Designing an antibody against a DnaJ homolog

A loop histidine, part of the His-Pro-Asp motif typical of J domains, is the most distinctive residue of this mostly helical site. The target is DnaJ homolog subfamily B member 8-like isoform X2 from lamiids, possibly just one domain of it.

Target sequence: MESSRGPPSYYSILGVNAESSDEEIRRAYLKLAMQWHPDKWTKNPTQLGEAKQKFQQIQEAYLVLSDHSKRTMYNAGAYDLDEDNEEIEVGVCLECPDLNY

Starting antibody Fv: VH: EVQLQESGPSLVKPSQTLSLTCSVTGDSIFYYIWSWIRKFPGNKLEYMGYILSGRPLLYHPSLKSRISITRDTSKNQYYLQLNSVTTEDTATYYCARFPGPYWGQGTSVTVSS VL: DIVLTQSPATLSVTPGDSVSLSCRASQSIEDDLHWYQQKSHESPRLLIKYADILESGIPSRFSGSGSGTDFTLSINSVETEDFGMYFCQQTYDVLLTFGGGTKLEIK

Computed backbone of the complex, before any changes:
Amino acid sequence: MESSRGPPSYYSILGVNAESSDEEIRRAYLKLAMQWHPDKWTKNPTQLGEAKQKFQQIQEAYLVLSDHSKRTMYNAGAYDLDEDNEEIEVGVCLECPDLNY
Amino acid sequence: EVQLQESGPSLVKPSQTLSLTCSVTGDSIFYYIWSWIRKFPGNKLEYMGYILSGRPLLYHPSLKSRISITRDTSKNQYYLQLNSVTTEDTATYYCARFPGPYWGQGTSVTVSS
Amino acid sequence: DIVLTQSPATLSVTPGDSVSLSCRASQSIEDDLHWYQQKSHESPRLLIKYADILESGIPSRFSGSGSGTDFTLSINSVETEDFGMYFCQQTYDVLLTFGGGTKLEIK
């Protein structure tokens, strides 16, 4: 039984599981990035805001799960997102150019 | 402004490897998804594959045994290799930033004896 | 693969005419359909994204409509600069595909 009361895991954010291959993770990321691309949602400010939040969650999950070392640390409960992801907080992934059109 | 330009041979013999280079100016290829697209005689367009974070993200299923897309961030270039070409690979080849709208000018490649 | 079928293959018109180009998808692609124009010896130029959103810098005589499987590009009062090839493209599936194109030519 998956707990629905804590923050969602990176696996659930990408719609994959802990046994997923690197290829499956990359394809899941691309599909979600295309679905939540801000250009698709520009007609409604509320939808645009939701899309940007979804895209940020997807990018964060992909940053961790696409890197073998980070994924291993995450699976062991040892990954510290705040210390390792200051680049994300300064918007490196949030400002990925495929989001800027 | 982002600009893309293809370079490579215009004539390749059957069974050889087609190798093309895309040179990018105006932004770093580190951050984006980059692709190769080809247009066959008769105007059919086909996405060949994409690269993300220096790794292939997806290859077209019909090409996956023969295609390789790689990059060199220090040169701000990415590359197409298509092995074992036949006359059916004759096309205009474009590099492009996925999913658009930035495309190179295209380079015409003929596969012929 | 998602197949996009464009019709007609060729459309011959006089400048000033209004025209519609069709793109039909082999399965529902929601509104993830985009339109490109390509003139001889040029790279494709994005006109319409996500079925009906006009790309910045594109003249307002271009418009798009449709959802699901049937999509239309409309050009109100064709100008001489509009002649060329028109392609639809889908981004619903990760393997992106194009339609076969419609050639818009002067009558």

Every structure and every shift in binding described here comes from computation, with no measurement to confirm it. H: and L: mark the antibody's heavy and light chains, each numbered sequentially, and unprefixed residues belong to the target. Each variant is built on and compared with the working design, the best so far.

At the start, CDR-H2 lies against R26, Y29, L30 and Y62, while the light chain forms salt bridges with D39, K40 and K43.

1. Q: What do H:Y32G in CDR-H1 and H:L57S in CDR-H2 do? A: Predicted affinity is lower, so the starting design stays. H:Y32 grazed P97, and H:L57 rested against R26 and L30. The variant cannot be placed reliably on the target, so its contacts are unknown and neither mutation can be singled out.

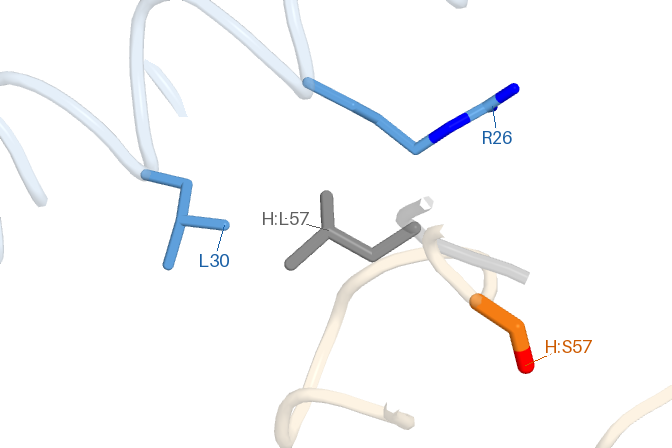
H:L57S beside R26 and L30, with the variant overlaid on the earlier pose, the old side chain gray, the new one orange and target residues blue. Each close-up shows one of several predicted models, with close polar atoms joined by dashes; the text goes by what most predictions agree on, which may be fewer bonds.

2. Q: How does H:G100R in CDR-H3 fare? A: It is predicted to bind better and becomes the working design. Glycine made no lasting contact, whereas arginine forms salt bridges with D39 and D98, and H:R97 now pairs with D98 too. A long, positive side chain appears to suit this acidic patch.

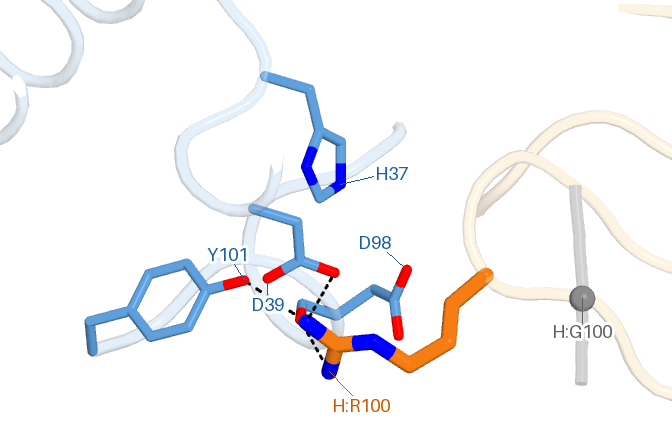
H:G100R with H37, D39, D98 and Y101.

3. Q: What follows from H:Y31L in CDR-H1 with H:S53D, H:P56L and H:L58D in CDR-H2? A: Predicted affinity is higher, and all four are kept. The antibody resettles. H:Y31 skimmed G91, C93 and L94, but H:L31 meets Y62 and hydrogen-bonds to Y29 through its backbone. H:D53 turns a faint touch on Y62 into a hydrogen bond, and H:D58 turns one on R27 into a salt bridge. H:L56 trades proline's backbone bond to R26 for packing against R26 and R27. Acids plausibly complement this arginine-rich surface, though the credit is shared.

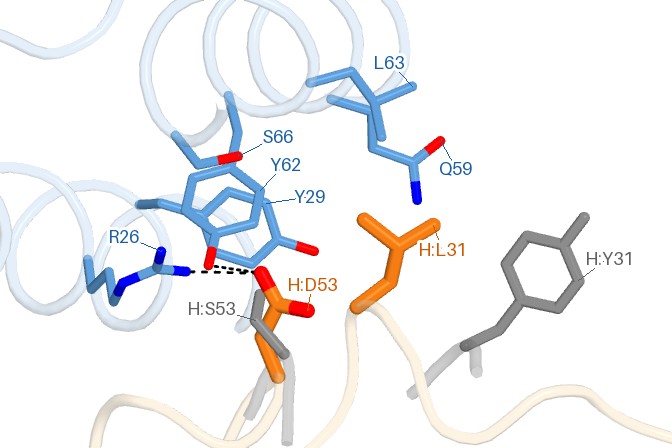
H:Y31L and H:S53D near R26, Y29, Y62 and L63, with the old binder overlaid on the new pose.

4. Q: What about H:D53L in CDR-H2, plus L:D32Q, L:I53Q and L:T91L across the three light-chain CDRs? A: This variant is predicted to bind far worse and is dropped. In a changed pose, H:L53 lies against Y29 and the hydrogen bond to Y62 is gone. Neutral L:Q32 loses the K40 salt bridge, L:Q53 leaves K43, and position L:91 still meets M34. Removing both acids may be costly, but neither is tested alone.

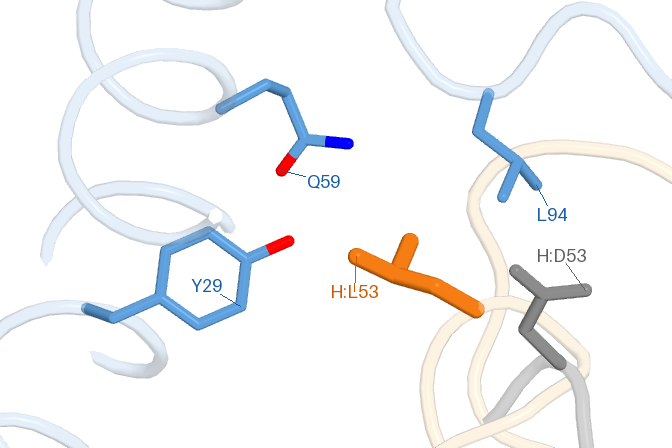
H:D53L with Y29, Q59 and L94, the old binder overlaid on the new pose.

5. Q: What does H:L56E in CDR-H2 do alone? A: Predicted affinity is about the same, and leucine stays. Glutamate keeps the packing against R26 and R27 and adds a salt bridge to R27. Perhaps the cost of drawing the charges out of water cancels their attraction.

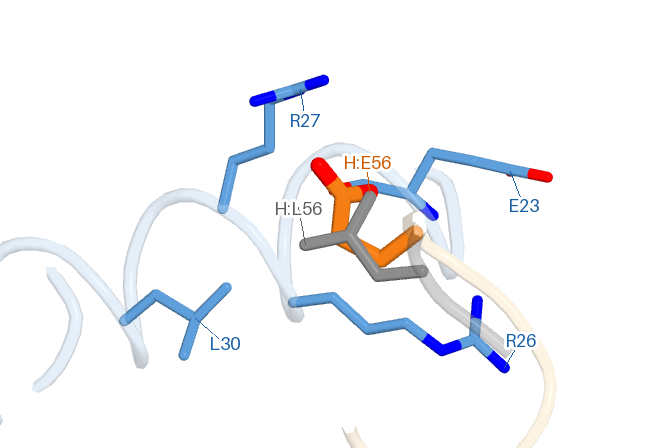
H:L56E among E23, R26, R27 and L30.

6. Q: How do H:L52I in CDR-H2 and H:R100F in CDR-H3 compare? A: The pair is predicted to bind worse and is set aside. Isoleucine meets Y29 as leucine did, but phenylalanine only brushes D39, where arginine made a salt bridge. The antibody moves, and H:L31 loses Y29 and Y62. A nonpolar ring seems a poor partner for aspartate, although isoleucine's branching may also matter.

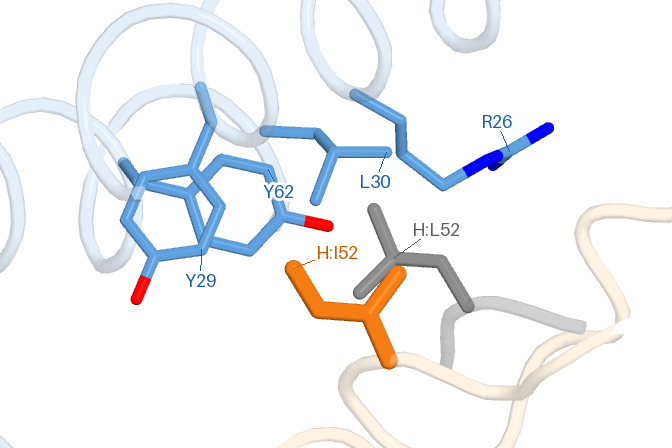
H:L52I with R26, Y29, L30 and Y62.

7. Q: And H:Y32H in CDR-H1 with H:L52F in CDR-H2? A: Predicted affinity hardly changes, so neither is adopted. Histidine gives up tyrosine's faint contact with F55 and Q59. The larger H:F52 reaches L30 and Y62 as well as Y29, while H:L31 loses its bond to Y29. There appears to be room for a ring at H:52.

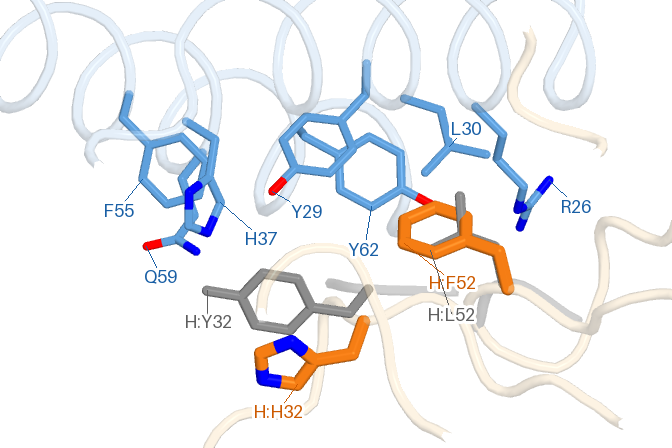
H:L52F and H:Y32H with Y29, L30, F55, Q59 and Y62.

8. Q: What comes of H:Y32N in CDR-H1 and H:L57T in CDR-H2? A: The variant is predicted to bind better, and both carry forward. Position H:32 swaps a light touch on F55 and Q59 for one on E95, and H:57 still just skims R27. Nearby, H:F30 gains packing against Y62. The mutated residues' own contacts do not explain the result.

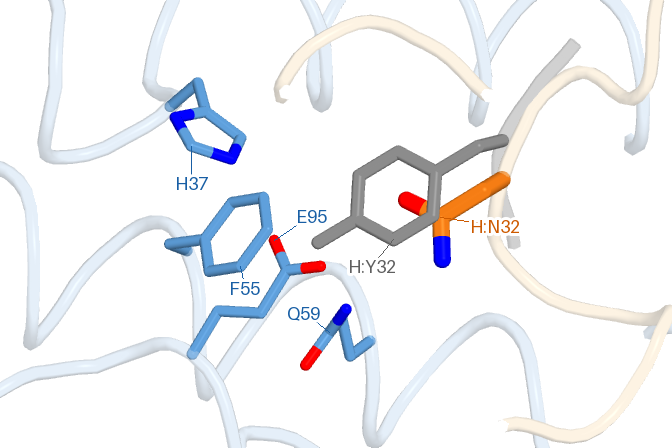
H:Y32N with H37, F55, Q59 and E95.

9. Q: What happens with H:F30R and H:I33L, both in CDR-H1? A: Predicted affinity is higher, and this becomes the working design. Phenylalanine lay against Y62 and L63. Arginine keeps L63 and hydrogen-bonds to Y62 through its backbone. H:L33 adds M34 to isoleucine's contact with L30, while H:L31 gains L63 and H:L52 gains Y62. Together the mutations seem to cover the nonpolar surface more fully.

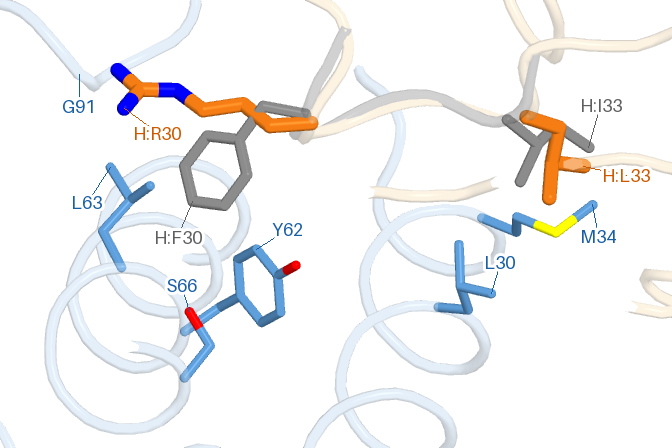
H:F30R and H:I33L with L30, M34, Y62 and L63.

10. Q: Where does H:R100H in CDR-H3 lead? A: Predicted binding is essentially level, and arginine remains. Histidine replaces the D39 salt bridge with a hydrogen bond and close packing. Taken with the glycine and phenylalanine variants, this suggests that D39 needs a polar partner, though not necessarily a full charge.

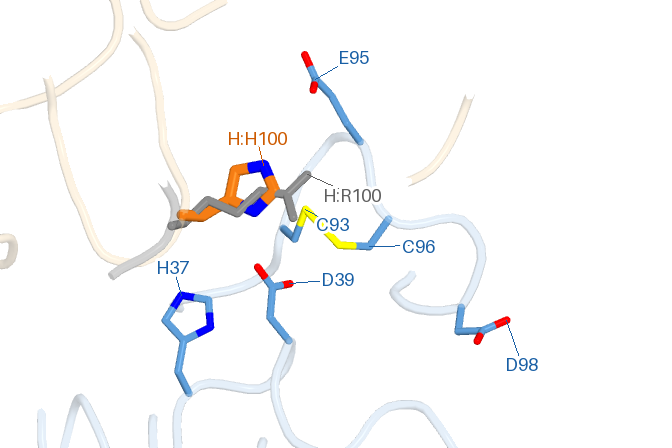
H:R100H with H37, D39, E95 and D98.

11. Q: What is the effect of H:R55Y and H:T57I in CDR-H2? A: Predicted affinity is lower, and both are discarded. Tyrosine still lies against R26 and removes arginine's repulsion with it, but forfeits a salt bridge to D22. H:I57 reaches L30, where threonine only grazed R27, yet H:Y50 loses L30 and H:L52 loses Y62. The lost bridge and neighboring contacts may outweigh the gains.

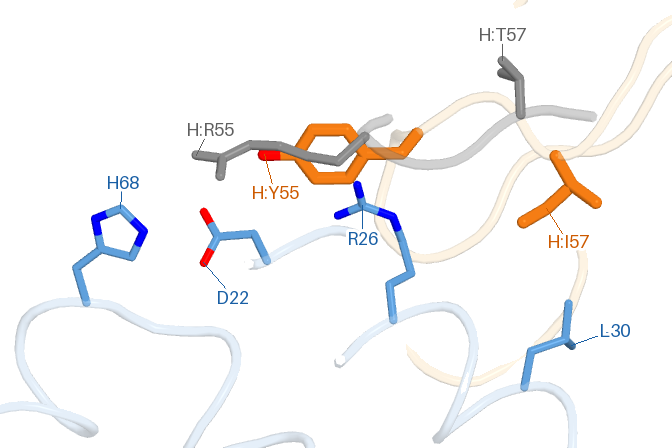
H:R55Y and H:T57I with D22, R26, L30 and H68.

12. Q: How do H:R30P in CDR-H1 and L:I53L in CDR-L2 fare? A: They are predicted to bind worse and are not kept. L:53 meets K43 either way. Proline contacts F55 and Q59 instead of Y62 and L63, and H:L31 loses L63 and its bond to Y29. Proline is rigid and lacks a backbone NH, so it may distort this loop.

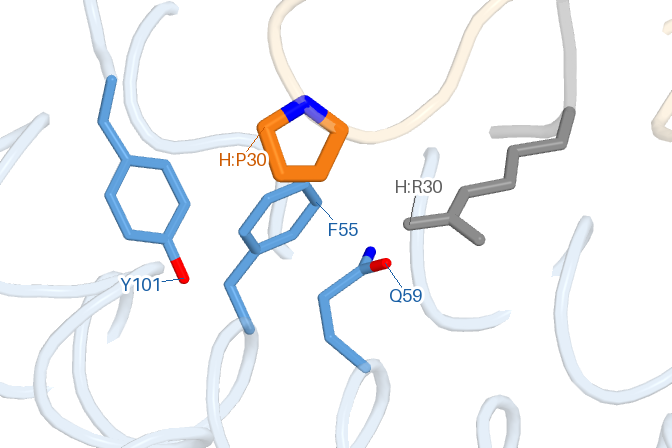
H:R30P with F55, Q59 and Y101, the old binder overlaid on the new pose.

13. Q: What about H:L31Q in CDR-H1 with L:D52L in CDR-L2? A: Predicted affinity is lower, so the working design stands. Glutamine leaves leucine's place against Y29, Y62 and L63 for E89, V90 and C93, hydrogen-bonding to the V90 backbone. L:L52 cannot keep aspartate's salt bridge to K43. The new polar contacts apparently fail to repay these combined losses.

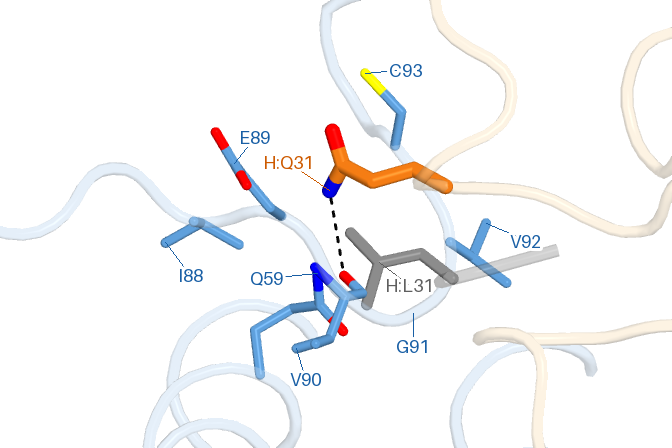
H:L31Q with E89, V90, G91 and C93.

14. Q: What do H:G26N in CDR-H1 and L:D93Y in CDR-L3 do? A: Predicted affinity is about unchanged, and neither is retained. Neither position makes lasting contact with the target before or after, which probably explains the outcome.

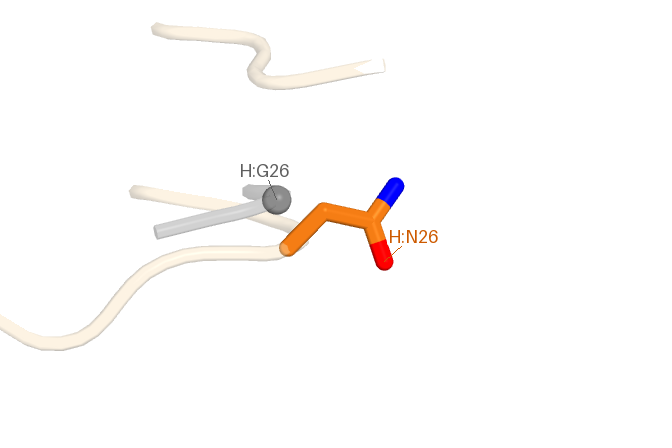
H:G26N, with no target residue near enough to draw.

15. Q: What follows from H:L52E in CDR-H2 and L:D32T in CDR-L1? A: Predicted affinity is far lower, and the pair is rejected. Leucine nestled among R26, Y29, L30 and Y62, but glutamate holds none of them. Threonine loses the K40 salt bridge, the antibody moves, and H:R55 parts from D22. A charge probably fits this largely nonpolar spot badly, though the K40 loss may matter too.

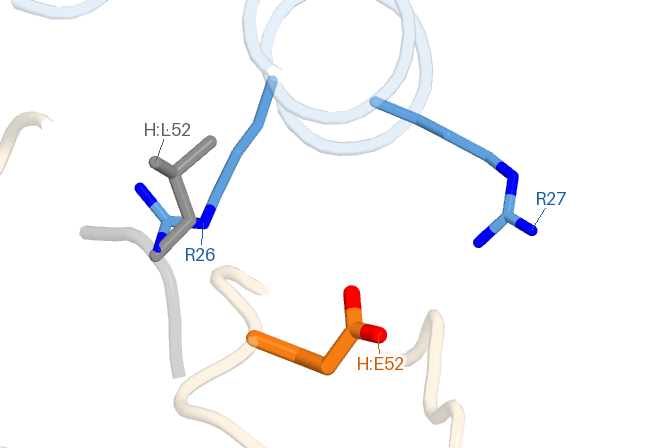
H:L52E with R26 and R27, the old binder overlaid on the new pose.

16. Q: How do H:D27R in CDR-H1 and H:L52V in CDR-H2 turn out? A: The variant is predicted to bind far worse and is dropped. Arginine turns aspartate's repulsion with E95 into a salt bridge and hydrogen-bonds to the L94 backbone. The shorter valine keeps only L30, losing R26, Y29 and Y62. Valine may be too small, or arginine may pull CDR-H1 aside, since H:R30 loses L63.

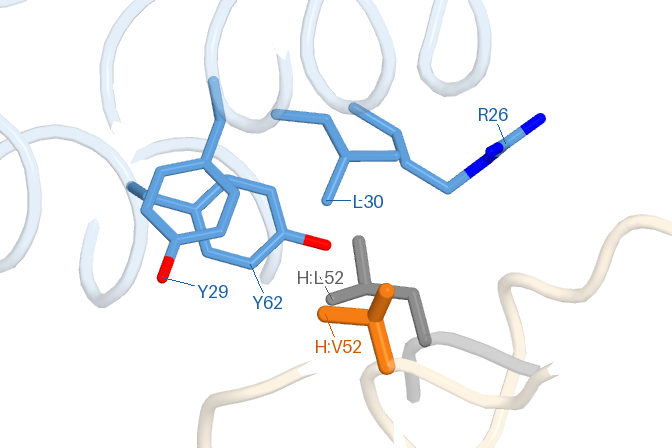
H:L52V with R26, Y29, L30 and Y62.

The best design is variant 9, which is predicted to bind far better than the start and has a confidently modelled interface. It carries H:F30R, H:Y31L, H:Y32N, H:I33L, H:S53D, H:P56L, H:L57T, H:L58D and H:G100R.

Final design: VH: EVQLQESGPSLVKPSQTLSLTCSVTGDSIRLNLWSWIRKFPGNKLEYMGYILDGRLTDYHPSLKSRISITRDTSKNQYYLQLNSVTTEDTATYYCARFPRPYWGQGTSVTVSS VL: DIVLTQSPATLSVTPGDSVSLSCRASQSIEDDLHWYQQKSHESPRLLIKYADILESGIPSRFSGSGSGTDFTLSINSVETEDFGMYFCQQTYDVLLTFGGGTKLEIK

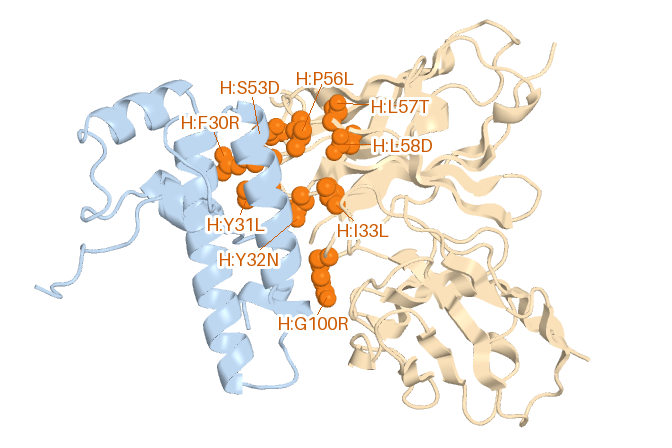
The whole final complex, with the target pale blue, the binder pale orange and side chains that differ from the start as orange spheres.

For this target, the predictions favor nonpolar side chains over Y29, L30, M34, Y62 and L63: leucine at H:31 and H:33, and leucine or possibly phenylalanine at H:52. Around that core they favor matched charges, with H:D53 and H:D58 facing R26 and R27, H:R55 facing D22, and L:D32 and L:D52 facing K40 and K43. D39 is best served by arginine or histidine at H:100, and H:56 accepts leucine or glutamate.

The predictions argue against small or charged residues at H:52, proline at H:30, glutamine at H:31, and breaking the established salt bridges, although all of these were tried only alongside other mutations. New contacts with the stretch from E89 to E95 do not appear to make up for loosening the helical core.